# Substitutions in a minibinder against the toxin RelE

The starting design is a 92-residue helical minibinder that lays its second helix across RelE, an addiction module toxin from Acidobacteriota. Nothing here has been tested at the bench: structures and binding effects alike come from computation.

Target sequence: MRVVCPPNFVREALAQEGPVRDGLSKMLRIASDLSFADLLKHQGVHLEKLTGKTDPVTKKPLYSLRATRAARVIALVDGDTLVLLTVVSDHDKAYK

Starting binder sequence: MLTPEEFFKYFKSVIKERGKGENQVLIILLAFATDEGLKEAKKSGNPSQVEFLENMKKALTGEMPLDEFLEKVDSYDYSDFSYLVKAFEKFL

This is the structural model for those sequences.
């Protein structure tokens, strides 16, 4: 897929610790090399539609991708494009 | 293995194509390498390298216009940035 990294996502990624940065690097390289259909089948990346959740600005469906066991990326999908929005960790579950 | 000169030629190419429908995964990898390189420059106490890498990080995070930063790249002697290239290769 075509991966888009907005400046705010770059800043959030830089706020992560080394293990999460390593996970992001590996996951995003895989996502850049695969089609949407093949990425949906990739067990390690675990691309998953967040049922009933949309981006409030674009109204597009939100997806989750696994960076590590404890850290995920929230993205939207627009055709062959994957727009990265934010990084979510297990601590962030306390801010529901 | 990239030399510092080859790395900055490649970096200029990636940054100049940003926002033209390209895949932006390399922007993230460059950002991680820049932040690791900045930590090394601060440890070695090289203030010129610290300032340059802080500006590079600002360009990658959108805090500085890329054209402004690219002008600094063209005027800077970066022959002693092997540590930055090594940091980038870790994410490839």

At one end of that helix, binder Gln24 hydrogen-bonds to the backbone of target Val3 and Cys5. In the middle, binder Val25, Ile28, Leu29, Ala31 and Phe32 cover a largely hydrophobic patch that includes target Phe9, Val10, Leu14, Leu24 and Leu28. Farther along, binder Asp35 forms a salt bridge with target Arg21. The binder's third helix reaches target Arg11 and Leu14, and its C-terminus meets target Arg29.

Every substitution below is in the binder, and each mutant is compared with the current lead, initially this design.

## Glutamine 24 to tryptophan, leucine 92 to glutamate

This pair is predicted to be a large setback. Trp24 still packs against target Val3, Val4 and Cys5, but glutamine's hydrogen bonds are gone, as are those from binder Arg18 and Asn23 to the target backbone. A bulky indole may disturb this polar anchorage. Glu92 keeps leucine's backbone hydrogen bond to target Arg29 without adding a salt bridge.

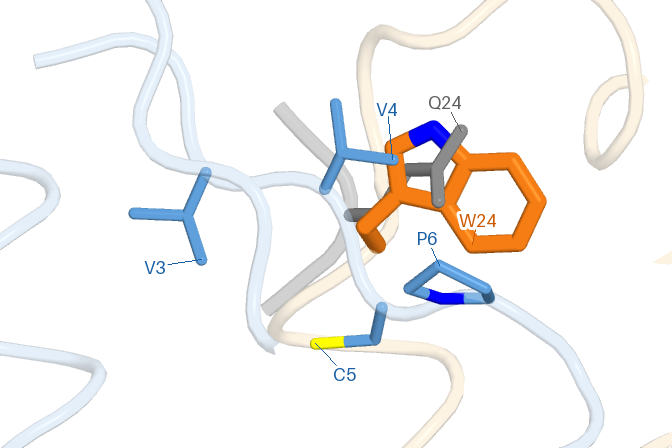
Glutamine 24 to tryptophan beside target Val3, Val4, Cys5 and Pro6, with the old side chain gray, the new one orange and target residues blue. Only one of the repeated predictions is pictured each time, with dashes for its possible hydrogen bonds; the text goes by what most predictions agree on, which may be fewer bonds.

## Aspartate 35 to tryptophan, leucine 92 to glutamine

In the model, these substitutions strongly disfavor binding. Trp35 keeps the packing on target Leu14 but cannot replace the salt bridge to target Arg21. Binder Glu36 pairs with that arginine instead, evidently without rescuing the mutant. Gln92 retains the backbone bond to target Arg29.

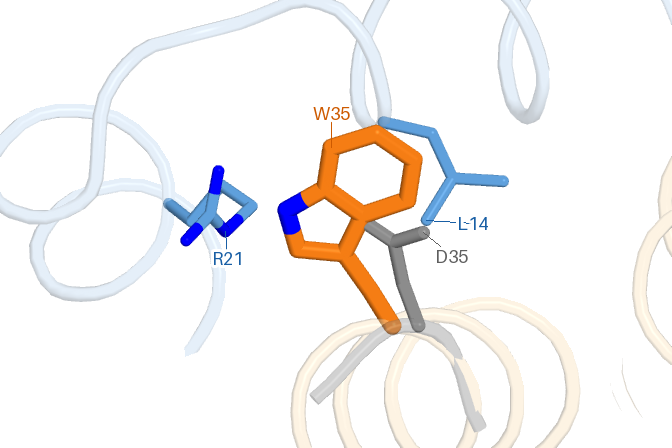
Aspartate 35 to tryptophan, with target Leu14 and Arg21.

## Glutamine 24 to arginine, phenylalanine 32 to valine

This combination appears to impair predicted binding severely. The model cannot place the binder reliably, so there are no new contacts to read. Both the backbone-binding amide and the ring covering target Ala13, Arg21 and Leu24 are removed, and either loss could matter.

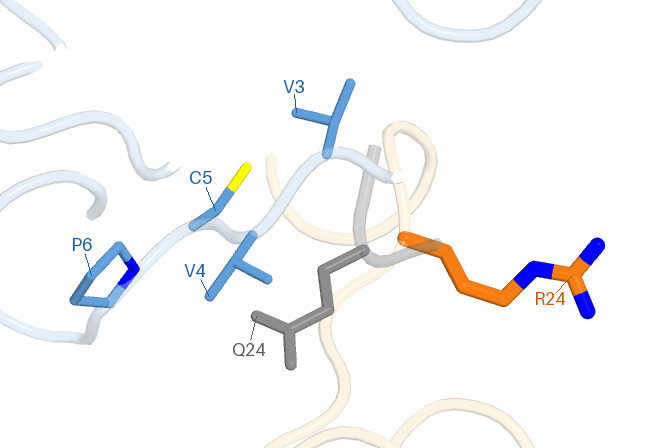
Glutamine 24 to arginine, with target Val3 through Pro6.

## Glutamine 24 to valine, alanine 31 to methionine

Predicted affinity is badly compromised, again with no dependable docking. Valine has no side-chain hydrogen-bonding group, while methionine may crowd the spot where alanine meets target Leu14.

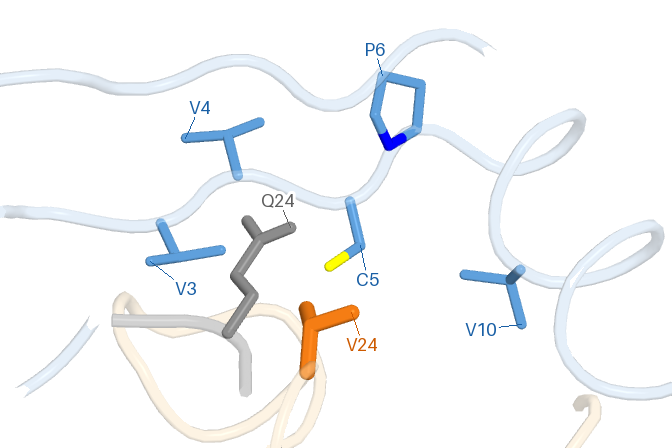
Glutamine 24 to valine, with target Val3 through Pro6 and Val10.

## Isoleucine 28 to valine, lysine 90 to arginine

The computed verdict is an improvement. Val28, one carbon smaller, lets go of target Val10 but stays on Cys5, Phe9 and Leu28. In the binder's fifth helix, Lys90 has no stable contact, whereas Arg90 forms a salt bridge with target Asp22. That bridge plausibly outweighs lost contacts, including binder Asn23's hydrogen bond, though the two substitutions cannot be separated. This mutant becomes the current lead.

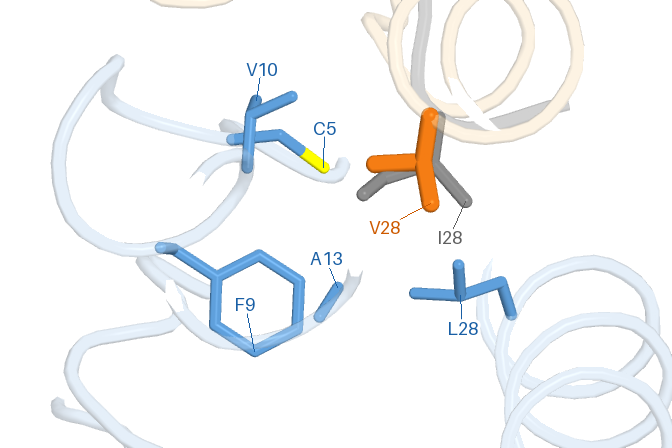
Isoleucine 28 to valine among target Cys5, Phe9, Val10, Ala13 and Leu28.

## Isoleucine 27 to leucine, glutamate 63 to asparagine

Modelled binding is heavily disfavored. Position 27, in the second helix, trades a faint touch on target Val10 for one on Cys5. Loop position 63 grazes target Arg11 both before and after losing its charge. These marginal contacts do not explain so large a drop.

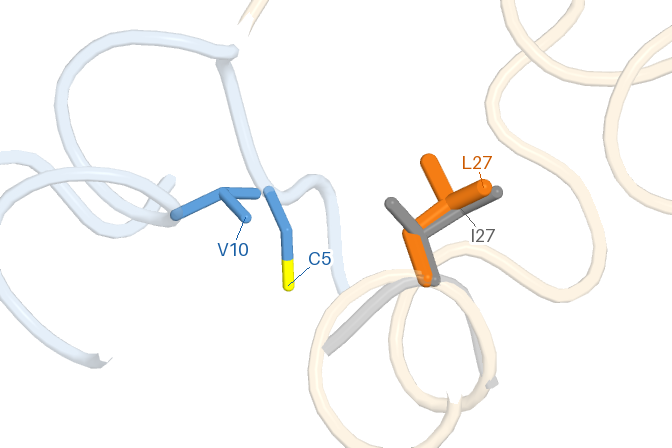
Isoleucine 27 to leucine, with target Cys5 and Val10.

## Alanine 31 to tryptophan, threonine 61 to tyrosine

These substitutions appear to weaken computed binding sharply. Trp31 adds target Val10 to its Leu14 contact, but Tyr61, in the third helix, loses threonine's packing and backbone hydrogen bond with target Arg11. Binder Val28 also leaves target Phe9, and binder Lys57 leaves target Leu14. Despite new contacts elsewhere, the two big rings may be wedging this side apart.

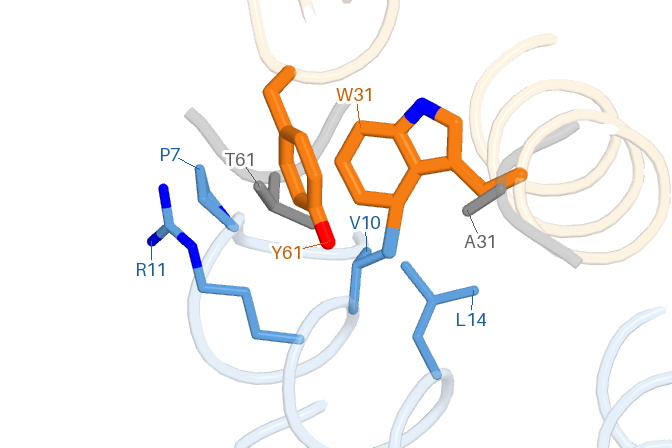
Threonine 61 to tyrosine and alanine 31 to tryptophan, with target Pro7, Val10, Arg11 and Leu14.

## Valine 25 to alanine, phenylalanine 32 to leucine

Expected affinity is reduced. Ala25 still meets target Val3 and Leu28, though with less side chain. In the current lead, Phe32 spans target Ala13, Leu14, Arg21 and Leu24; leucine reaches only Leu14 and Arg21. Thinner hydrophobic coverage is the likely cost, even as binder Glu36 and Phe91 gain contacts with target Arg21.

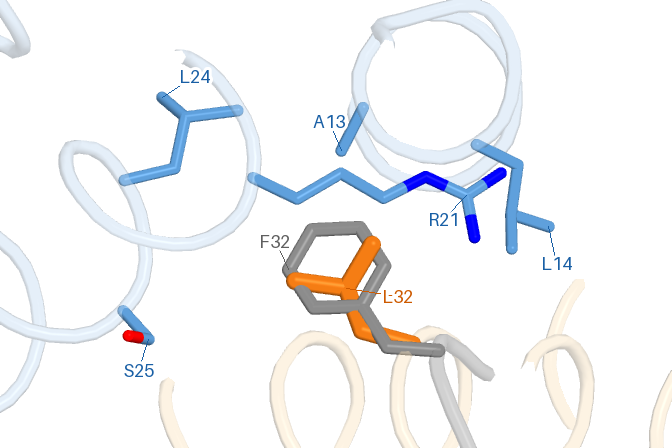
Phenylalanine 32 to leucine, with target Ala13, Leu14, Arg21, Leu24 and Ser25.

## Phenylalanine 32 to tryptophan, leucine 60 to methionine

The prediction is a major setback. Trp32 keeps phenylalanine's partners, reaches target Ser25 and hydrogen-bonds to the backbone of target Ala13, while binder Leu29 loses its packing on that serine. Met60, in the third helix, only brushes target Val10, as leucine does. The indole may be too large, but the contacts alone do not account for the result.

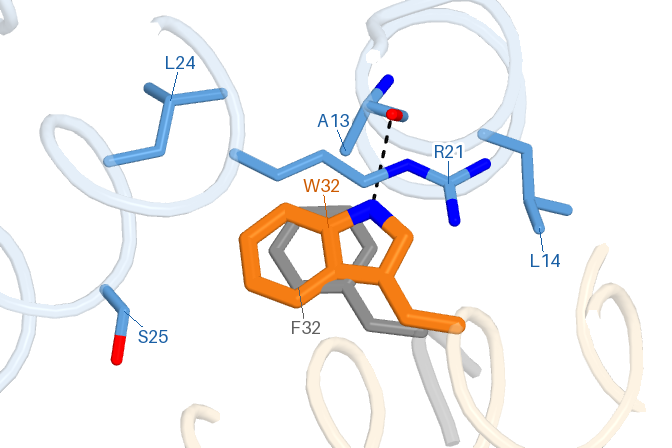
Phenylalanine 32 to tryptophan, with target Ala13, Leu14, Arg21, Leu24 and Ser25.

## Leucine 29 to lysine, leucine 60 to isoleucine

Together these are predicted to disfavor binding. Leu29 packs on target Ser25, whereas lysine only skims it and target Arg29, an unwelcoming neighbor for a positive charge. Ile60 loses the faint contact with target Val10.

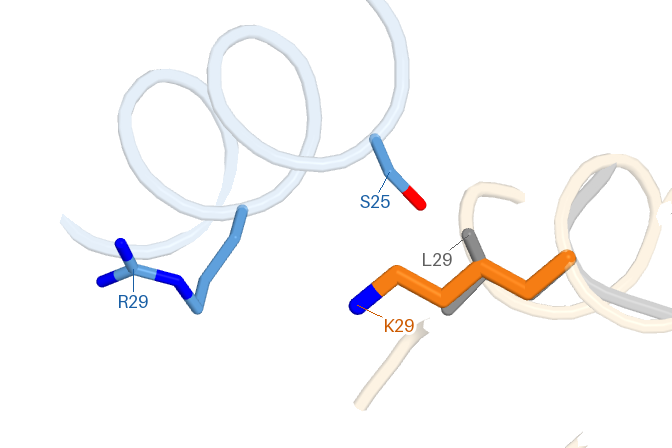
Leucine 29 to lysine, with target Ser25 and Arg29.

## Threonine 61 to aspartate, arginine 90 to asparagine

This pair appears to impair modelled binding. Asp61 preserves threonine's contacts with target Arg11 and adds packing on Val10, and binder Glu36 pairs with target Arg21. Short, neutral Asn90, however, loses the salt bridge to target Asp22, which seems the likelier cause.

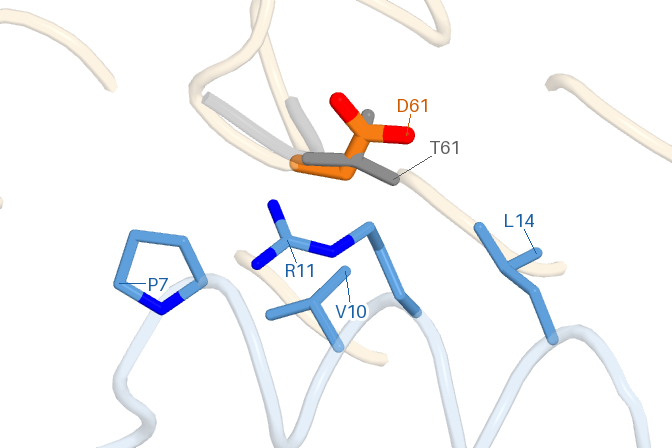
Threonine 61 to aspartate, with target Pro7, Val10, Arg11 and Leu14.

## Phenylalanine 32 to leucine, arginine 90 to lysine

Affinity is computed to be compromised. Leu32 again gives up target Ala13 and Leu24. Lys90 keeps the positive charge yet hardly reaches target Asp22, suggesting that the bridge needs arginine's longer reach and broad guanidinium group.

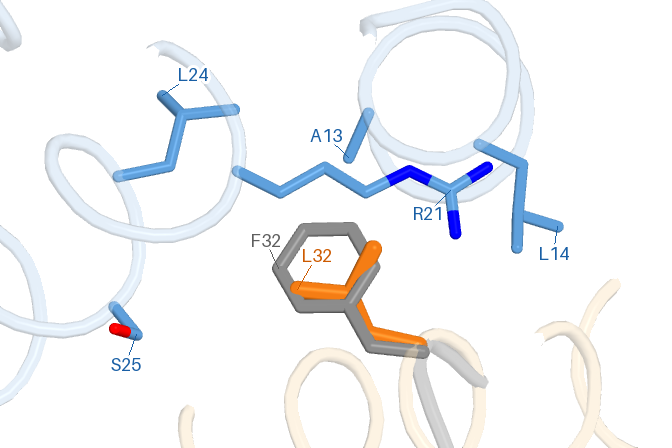
Phenylalanine 32 to leucine, alongside target Ala13, Leu14, Arg21, Leu24 and Ser25.

## Leucine 2 to methionine, phenylalanine 91 to tyrosine

The model reports an improvement. Position 2, in the N-terminal loop, makes no lasting target contact with either residue. Tyr91 retains phenylalanine's light touches on target Asp22, Ser25 and Arg29 and adds one on Arg21. A hydroxyl could suit this polar rim, but such weak contacts do not establish the cause. Both substitutions join Val28 and Arg90 in the current lead.

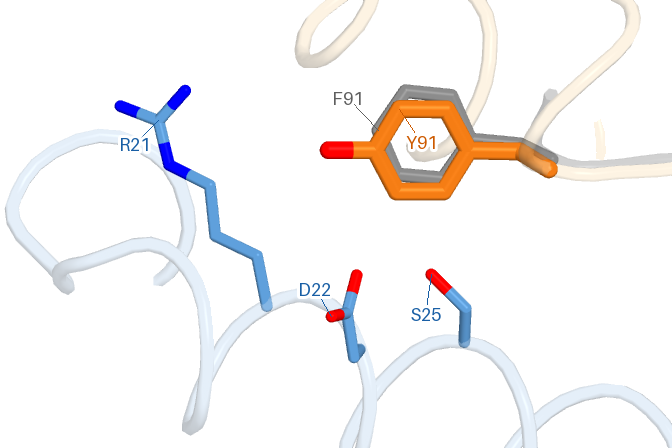
Phenylalanine 91 to tyrosine, with target Arg21, Asp22 and Ser25.

## Valine 14 to alanine, valine 25 to alanine

These truncations disfavor predicted binding. Binder position 14, in the first helix, stays clear of the target, and Ala25 keeps valine's partners, target Val3 and Leu28. Looser packing there or within the binder is possible, but the unchanged contacts leave the reason open.

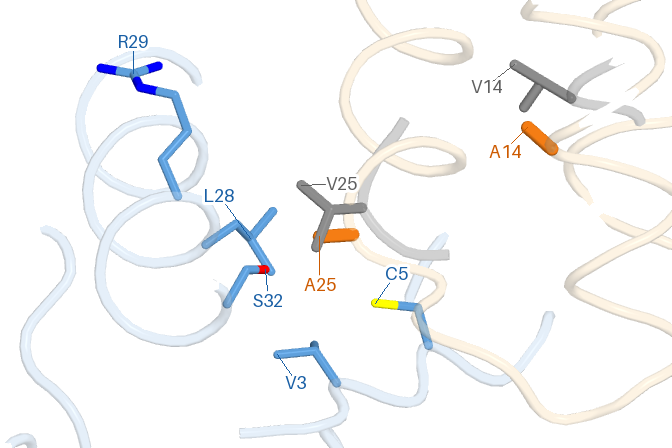
Valine 25 to alanine and valine 14 to alanine, with target Val3, Cys5, Leu28, Arg29 and Ser32.

## Glycine 37 to alanine, leucine 92 to glutamine

This pair appears to have essentially no effect on modelled binding. Position 37, in the second helix, has no steady contact either way, and terminal position 92 just grazes target Arg29 as leucine or glutamine. Neither substitution is carried forward.

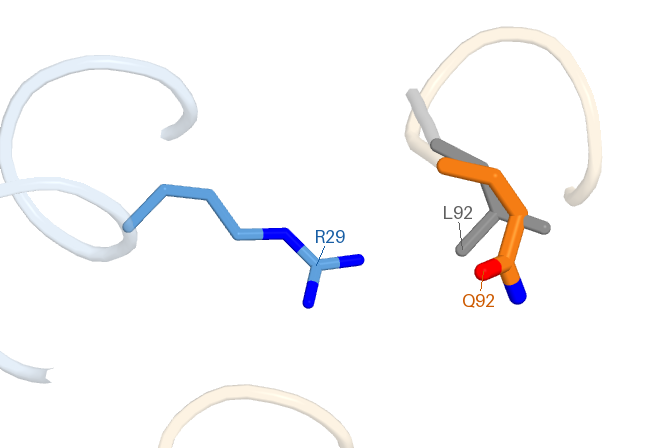
Leucine 92 to glutamine, with target Arg29.

## Leucine 29 to lysine, tyrosine 91 to methionine

Predicted affinity is lower. Lys29 gives up the packing on target Ser25 and sits near target Arg29, where the like charges should repel. Met91 keeps only a glancing contact with that arginine, leaving target Arg21, Asp22 and Ser25.

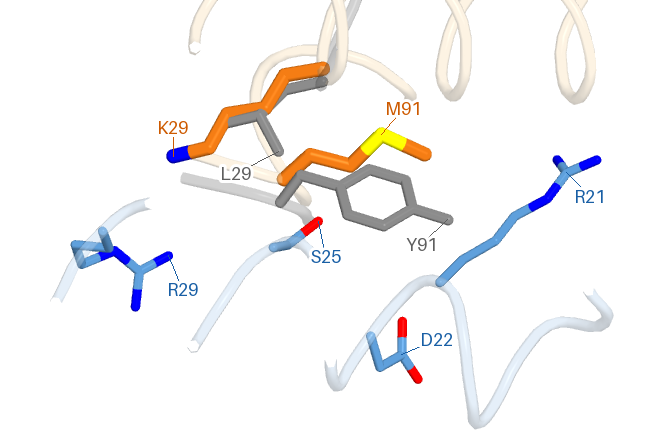
Tyrosine 91 to methionine and leucine 29 to lysine, with target Arg21, Asp22, Ser25 and Arg29.

## The final design

The best design overall combines leucine 2 to methionine, isoleucine 28 to valine, lysine 90 to arginine and phenylalanine 91 to tyrosine. It is predicted to be far better than the start, with a confidently modelled interface.

Final binder sequence: MMTPEEFFKYFKSVIKERGKGENQVLIVLLAFATDEGLKEAKKSGNPSQVEFLENMKKALTGEMPLDEFLEKVDSYDYSDFSYLVKAFERYL

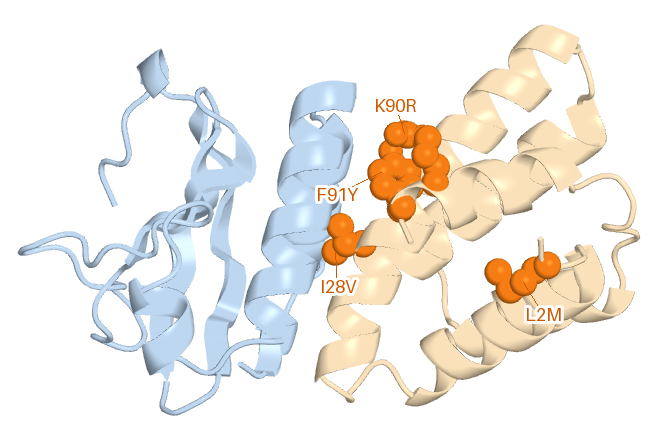
The final complex, with the target pale blue, the binder pale orange and side chains that differ from the start as orange spheres.

## What this target wants from a binder

Because the substitutions come in pairs, preferences at single positions are inferences. The predictions favor a closely fitted second helix: Val25 and Val28 against target Val3, Cys5 and Leu28, uncharged Leu29 on target Ser25, small Ala31 on target Leu14, and Phe32 spanning target Ala13, Leu14, Arg21 and Leu24.

Around that core, they favor specific polar partners: binder Gln24 for the backbone of target Cys5, Asp35 for target Arg21, and Arg90 for target Asp22, with Tyr91 alongside. Binder positions 37 and 92 look tolerant of the changes tried together there.

The predictions argue against replacing those polar anchors, putting lysine at binder position 29 beside target Arg29, shrinking position 25 or 32, or placing large rings at 31 and 61. Extra bulk is no shortcut, since every mutant that introduces tryptophan is predicted to fare far worse, even when it gains contacts.